Nanobody design against a Bacillota toxin

Target toxin: MCSDAVLHAIIAEIARAYRTAYGTALRHIYLYGSYARGDFETDSDIDLVAIVEGERGELQRKLKDIWNISAELELEYDVIISPTVIPAAEFAAYDGALPYYANIAKEGVEISA

Starting nanobody, numbered sequentially along its chain: QVQLVESGGGLVQPGGSLRLSCAASGFTFSDYDMGWFRQDPGKEREFVAALSWDGLLIAYADSVKGRFTISRDNAKNTLYLQMNNPKPEDTAVYYCARLKRWVPNPRLNEVDYWGQGTQVTVSS

This is the structural model for those sequences.
């Protein structure tokens, strides 16, 4: 179970990693899933997504830098962290049509960058 | 004693901007999640925006997303609401609120202290 202070520290570190990897292409960061809804359990993932200008392949390659940081945080705090990325054009095109994108738009808690 | 004092309200034209401030005293401001609510005459107060104690988590009502920005300056014990592109339906008394805990869509029972309110009027 992740305390409030630990959750905020983790989110801040991942947000810094997203900013470093994507720079000015970064549009939004959302917390979603059980931590955003407030119904998380001990084994729940901390689900994060960045909305980024660019092509999916390039964005996915840079995501590995974020995963290196999240893996260290997972070991340090004994939590599960799931950082992802969605191209901004895809998110805008599908946010009402695909349940995954619609759920992020509806229930996502925005993270200050 | 806890005090929340709003300022910056007034008359604004559609498409303009207005910045509300909430000066907090009587508690450790940086320990508390904060929010803005608003109320039309004869209606219940409704959620506008919330911001966590460290400024990291942000939530907005759907009606204001993309137009309003909540922020805080913990060194000055002040919460802000930047209102860009206001619409006539944004006309209301705006209230600063201290939240009991973080939730992304706080209901009125999540508020433990209210400010006195500041009137915002958007001309039609």
């Amino acid at each position: 179970m992740c305390s409030d202070a630990v959750l905020h520290a983790i989110i801040a570190e991942i947000a810094r990693a997203y900013r470093t990897a994507y720079g000015t292409a970064l549009r939004h960061i959302y917390l979603y899933g059980s931590y955003a809804r407030g119904d998380f359990e001990t084994d729940s993932d901390i689900d994060l997504v960045a909305i980024v200008e660019g092509e999916r392949g390039e964005l996915q390659r840079k995501l590995k830098d974020i995963w290196n940081i999240s893996a260290e945080l997972e070991l340090e705090y004994d939590v599960i962290i799931s950082p992802t990325v969605i191209p901004a054009a895809e998110f805008a095109a599908y946010d009402g049509a695909l349940p995954y994108y619609a759920n992020i738009a509806k229930e996502g808690v925005e993270i200050s960058a | 004693q806890v005090q929340l004092v709003e300022s910056g309200g007034g008359l604004v034209q559609p498409g303009g901007s207005l910045r509300l401030s909430c000066a907090a005293s009587g508690f450790t401001f940086s320990d508390y999640d904060m929010g803005w609510f608003r109320q039309d005459p004869g209606k219940e107060r409704e959620f506008v925006a919330a911001l966590s104690w460290d400024g990291l988590l942000i939530a907005y009502a759907d009606s204001v997303k993309g137009r309003f920005t909540i922020s805080r300056d913990n060194a000055k014990n002040t919460l802000y609401l930047q209102m860009n592109n206001p619409k006539p339906e944004d006309t209301a008394v705006y209230y600063c609120a201290r939240l009991k805990r973080w939730v992304p869509n706080p209901r009125l029972n999540e508020v433990d202290y209210w400010g006195q309110g500041t009137q915002v009027t958007v001309s039609s």

Every structure and binding outcome here comes from computation, and none has been measured in an experiment.

What does D54S do in the binder's CDR2 loop, where the aspartate touches and hydrogen-bonds to target H8? Predicted affinity falls far below that of the starting design, and no reliable binding pose emerges. Serine is shorter and uncharged, so it probably cannot hold the histidine as aspartate does.

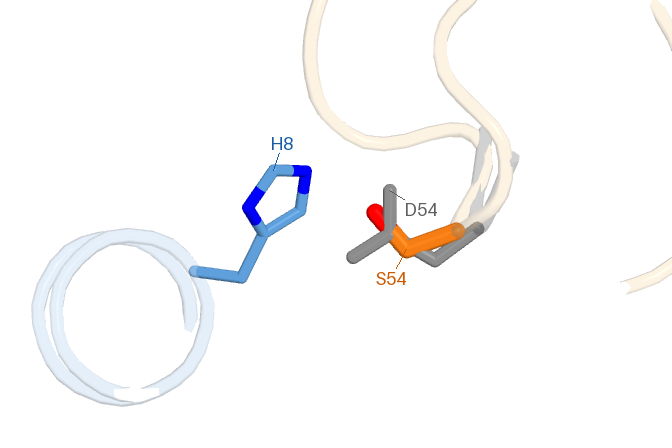
D54S beside target H8, with the old side chain gray, the new one orange and the target blue. Dashes in these pictures mark polar contacts in a single prediction; a bond that most other predictions lack is treated as absent in the text.

How does L57K fare, replacing a CDR2 leucine that rests against target H8 and V109? Predicted affinity is far lower than for the running best. The binder cannot be placed with confidence, plausibly because lysine brings a charge into a largely nonpolar contact.

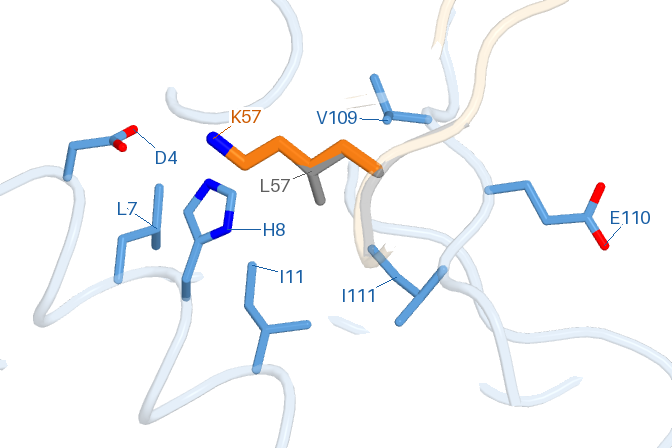
L57K laid onto the earlier pose, near target H8, I11 and V109.

What about L57G, which removes that side chain from target H8 and V109? Predicted affinity falls steeply, again without a dependable pose. Together with the lysine result, this suggests that the leucine's hydrophobic packing matters, though glycine may also loosen the loop.

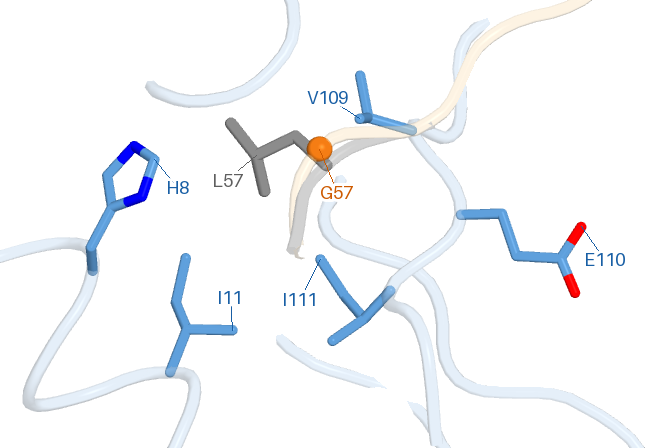
L57G laid onto the earlier pose, near target H8, I11 and V109.

In CDR3, binder W102 lies against target V109, so what follows from W102F? Predicted affinity rises, and this becomes the running best. Phenylalanine keeps the valine contact, while binder P104 gains one with target A36. The smaller ring may let the loop settle more comfortably.

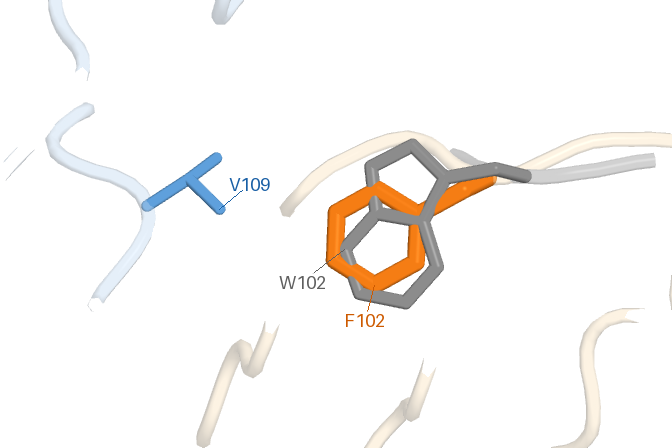
W102F beside target V109.

What happens when F102Y adds a hydroxyl to the ring touching target V109? Predicted affinity is far lower, and the pose becomes uncertain. Size alone is an unlikely cause, since tryptophan fits here. The hydroxyl may land where it has no hydrogen-bond partner.

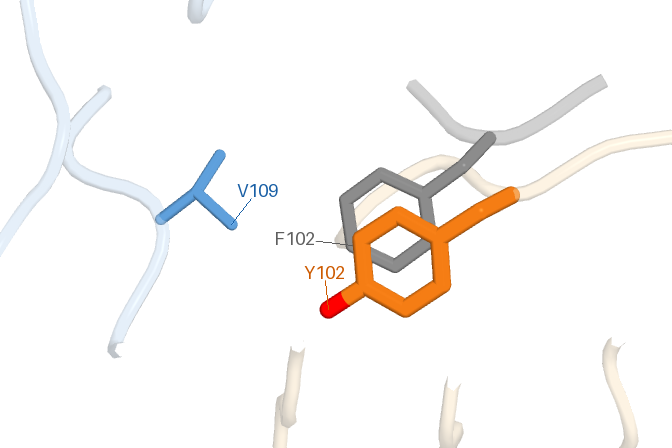
F102Y beside target V109.

How does P104N play out, changing the CDR3 proline that contacts target A36 and V109? Predicted affinity is higher, and the mutation is carried forward. Binder N104 forms a backbone hydrogen bond with target A36, bonds to the backbones of E107 and G108, and touches E107 and V109. Binder R101 now bonds to the backbone of target G38, and binder V103 meets target R37. Asparagine's backbone NH and side-chain amide, both absent in proline, probably suit this exposed target backbone.

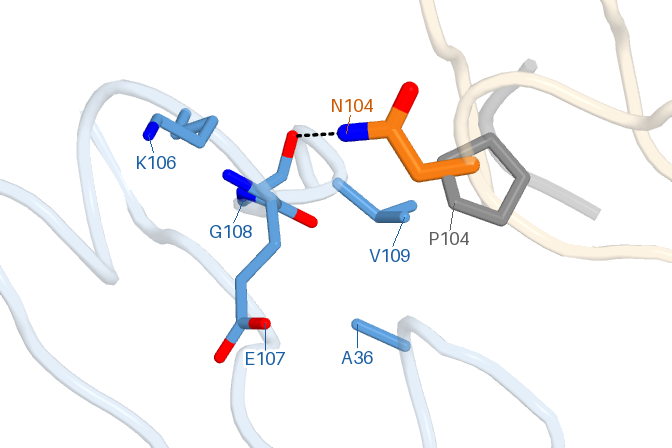
P104N among target A36, E107, G108 and V109.

Binder L56, in CDR2, touches target H8, I11 and I111 and pairs its backbone with that of target S112. What does L56E bring? The result is a large fall in predicted affinity, with no trustworthy pose. Burying a carboxylate beside the isoleucines is probably costly.

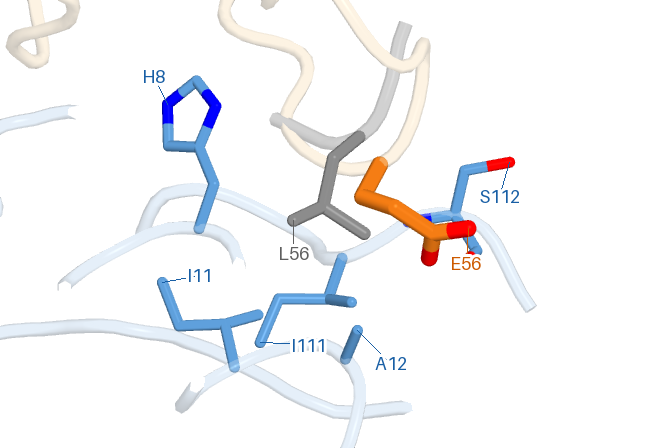
L56E near target H8, I11, I111 and S112.

What if F102Q puts an amide in place of the ring against target V109? Predicted affinity falls. Glutamine has no consistent target contact, and the loop's partners shift: binder R101 leaves target G38 for a salt bridge with D4, and binder V103 loses target R37. Fresh contacts with target L7 and A36 apparently do not compensate for the ring.

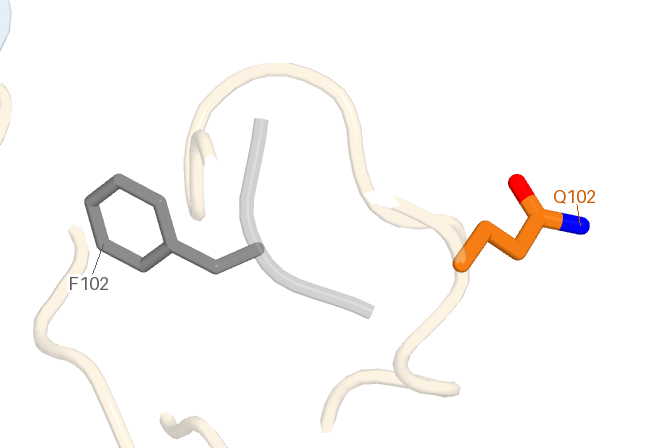
F102Q, with the old binder laid onto the new pose.

Where does D54T lead, given the aspartate's hydrogen bond to target H8? This round gives far lower predicted affinity. Threonine still touches the histidine but loses the bond, and binder L57 loses its contact with target H8, among other losses. Mere proximity to the histidine seems insufficient.

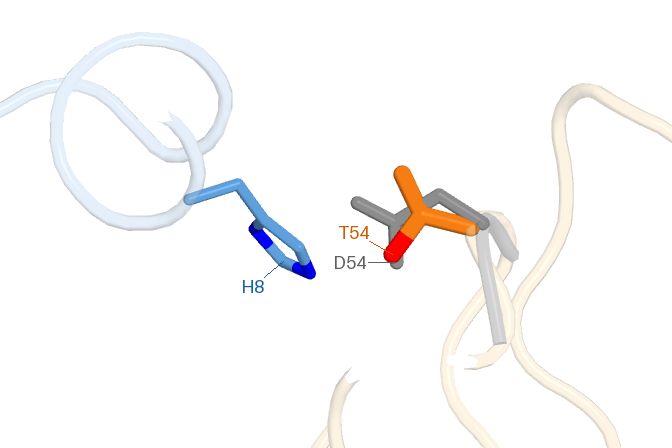
D54T beside target H8.

And D54N, which keeps the shape of the group bonded to target H8 but removes its charge? Predicted affinity falls sharply. Asparagine only grazes the histidine, although binder L56 gains contact with target A12. The carboxylate, a strong hydrogen-bond acceptor, is the likely requirement.

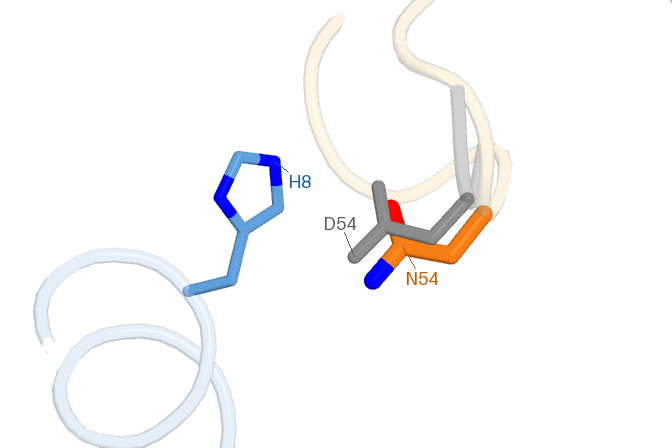
D54N beside target H8.

Binder I58, in CDR2, touches target S112 and shares a backbone hydrogen bond with target E110. What comes of I58L? Predicted affinity is essentially unchanged, so the running best keeps isoleucine. Leucine preserves both interactions and adds packing against target E110. The backbone bond, available to either residue, may be what counts.

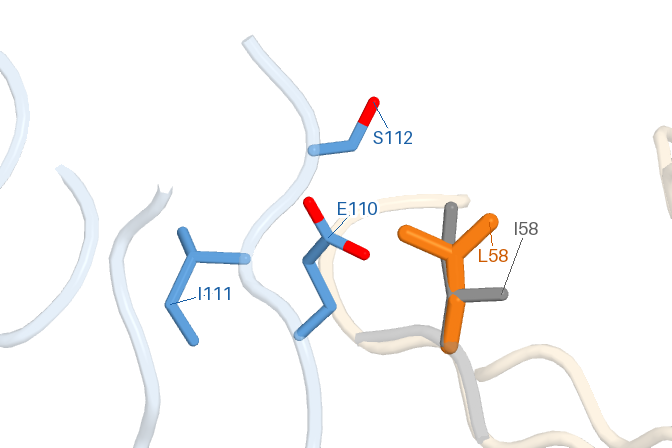
I58L alongside target E110, I111 and S112.

What is the effect of V103T, at the CDR3 valine that leans on target R37? Predicted affinity rises, and threonine joins the running best. The arginine contact remains, while binder N104 gains packing against target A36 and loses its interactions with G108 and V109. A polar group of similar size may suit the arginine's surroundings, but the contacts do not clearly explain the rise.

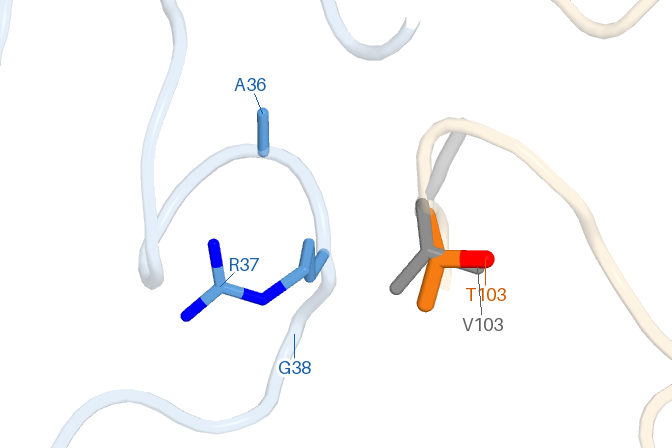
V103T near target A36, R37 and G38.

How does L56F compare with the leucine nestled against target H8, I11 and I111? Its predicted affinity is lower. Phenylalanine retains the isoleucine contacts and the backbone bond to target S112, and adds packing with A12 and S112, but loses H8. Shape seems to matter here as well as hydrophobicity.

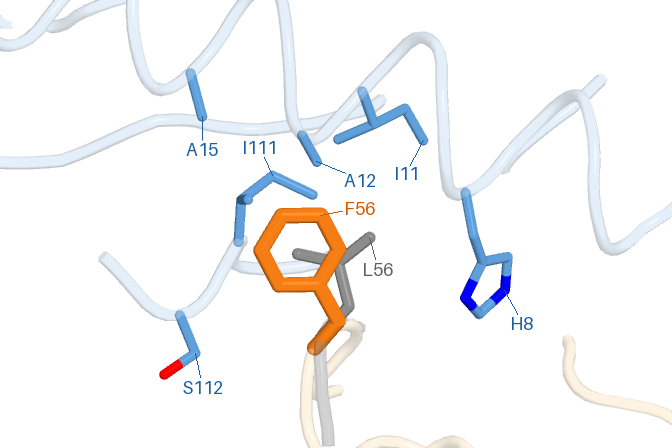
L56F among target H8, I11, A12, I111 and S112.

What does T103W do where threonine touches target R37? Predicted affinity falls a long way. Tryptophan reaches target R37 and G38, but binder R101 loses its bond to target G38, and binder N104 trades packing against target A36 for a bond to G108. The bulky ring probably displaces its neighbours.

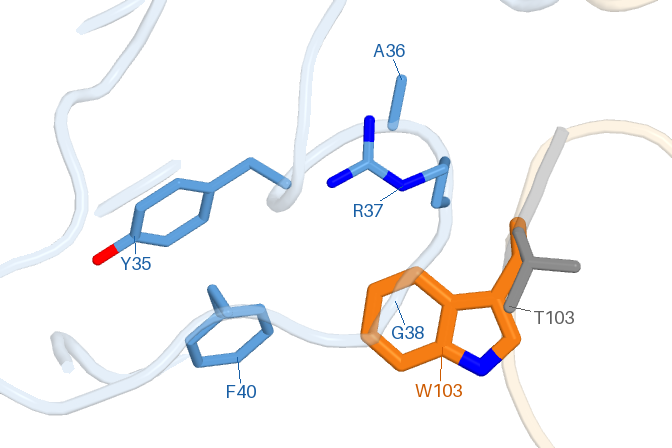
T103W near target A36, R37, G38 and F40.

Binder L57 now contacts target H8, I11 and V109, so how does L57Y turn out? Predicted affinity is much lower. Tyrosine keeps those partners and adds target L31 and I111. Despite further gains elsewhere, binder K65 and R101 lose their bonds to target A105 and G38, and binder T103 leaves target R37. The larger side chain may shift the whole binder, so extra local contact need not mean a better fit.

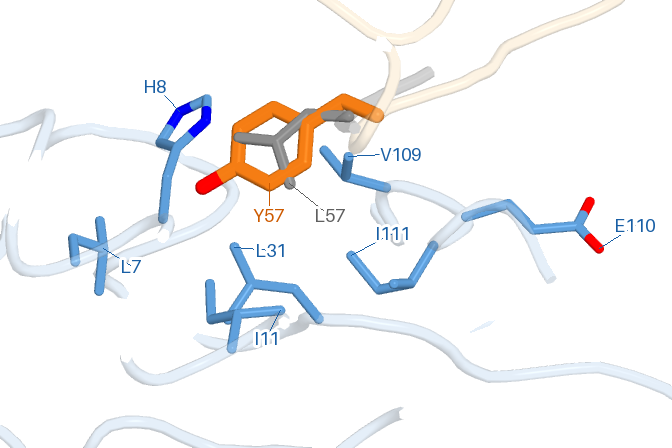
L57Y among target H8, I11, L31, V109 and I111.

What does L56E give on the current running best, whose leucine still meets target H8, I11 and I111? Predicted affinity again falls heavily, and no convincing pose appears. The patch seems just as unsuited to a charge after the change in CDR3.

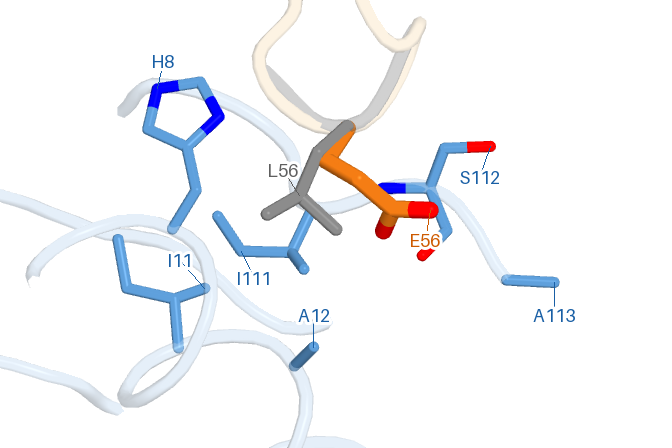
L56E laid onto the earlier pose, near target H8, I11 and I111.

What about F102N, at the ring resting on target V109? Predicted affinity is lower, and asparagine finds no lasting partner. The loop rearranges much as it does with glutamine, and binder W53 also loses its hydrogen bond to target D4. Both amides point to a need for nonpolar contact with the valine.

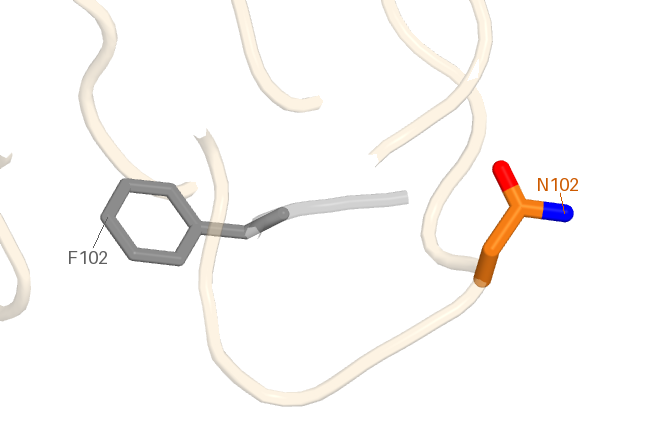
F102N, with the old binder laid onto the new pose.

How does D54N behave now that binder T103 is present, with the aspartate still bonded to target H8? Predicted affinity is once more far lower. Asparagine hardly reaches the histidine, reinforcing the inference that the charge matters.

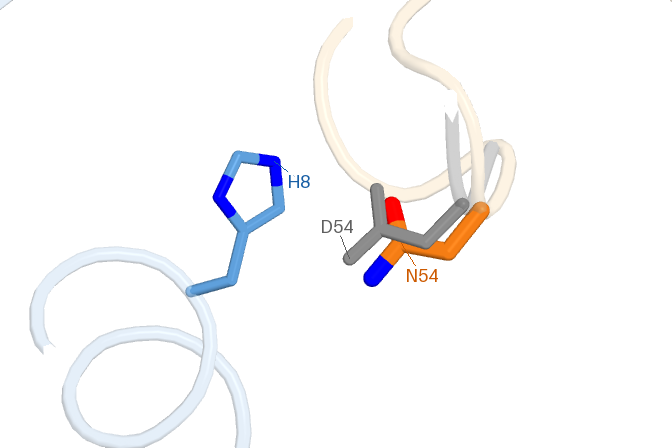
D54N beside target H8.

Binder N104 touches target A36, R37 and E107 and bonds to the backbones of A36 and E107. What happens with N104D? Predicted affinity falls, so asparagine stays. Aspartate keeps the packing and the bond to target A36 but loses the bond to E107. Its side chain cannot donate a hydrogen bond, which is the likely reason, and the nearby glutamate may also repel it.

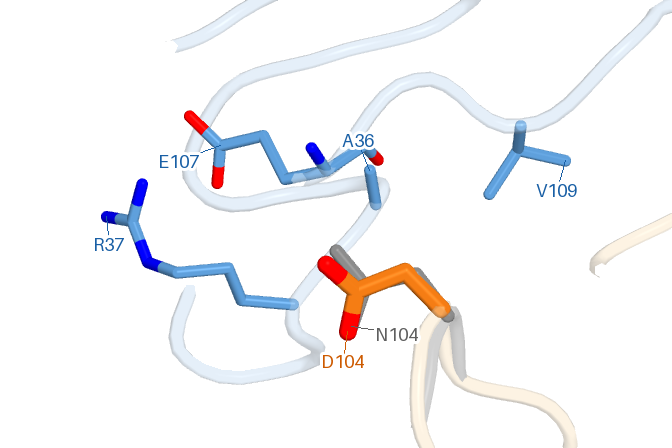
N104D near target A36, R37, E107 and V109.

The best design overall carries W102F+V103T+P104N, with a confidently modelled interface and far higher predicted affinity than the start.

Its sequence: QVQLVESGGGLVQPGGSLRLSCAASGFTFSDYDMGWFRQDPGKEREFVAALSWDGLLIAYADSVKGRFTISRDNAKNTLYLQMNNPKPEDTAVYYCARLKRFTNNPRLNEVDYWGQGTQVTVSS

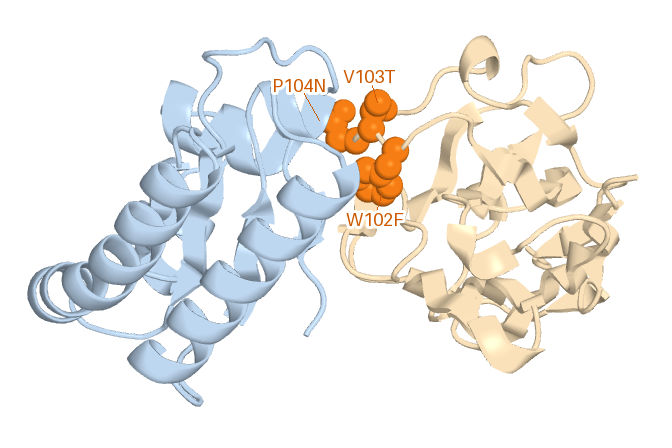
The final complex, with the target pale blue, the binder pale orange and the changed side chains as orange spheres.

What does this target want from a binder? In CDR2, the predictions favor aspartate at 54 to bond with target H8, and leucines at 56 and 57 to cover the patch formed by target H8, I11, V109 and I111. Position 58 pairs with the backbone of target E110 and accepts isoleucine or leucine. Binder W53, framework K65 and CDR3 R101 also supply hydrogen bonds, though no round tests them.

In CDR3, the predictions favor phenylalanine at 102 against target V109, a compact threonine at 103 beside target R37, and asparagine at 104 to engage the backbones of target A36 and E107. They argue against neutral substitutes at 54, a charge or aromatic ring at 56 or 57, glycine at 57, tyrosine or amides at 102, a bulky ring at 103, and aspartate at 104.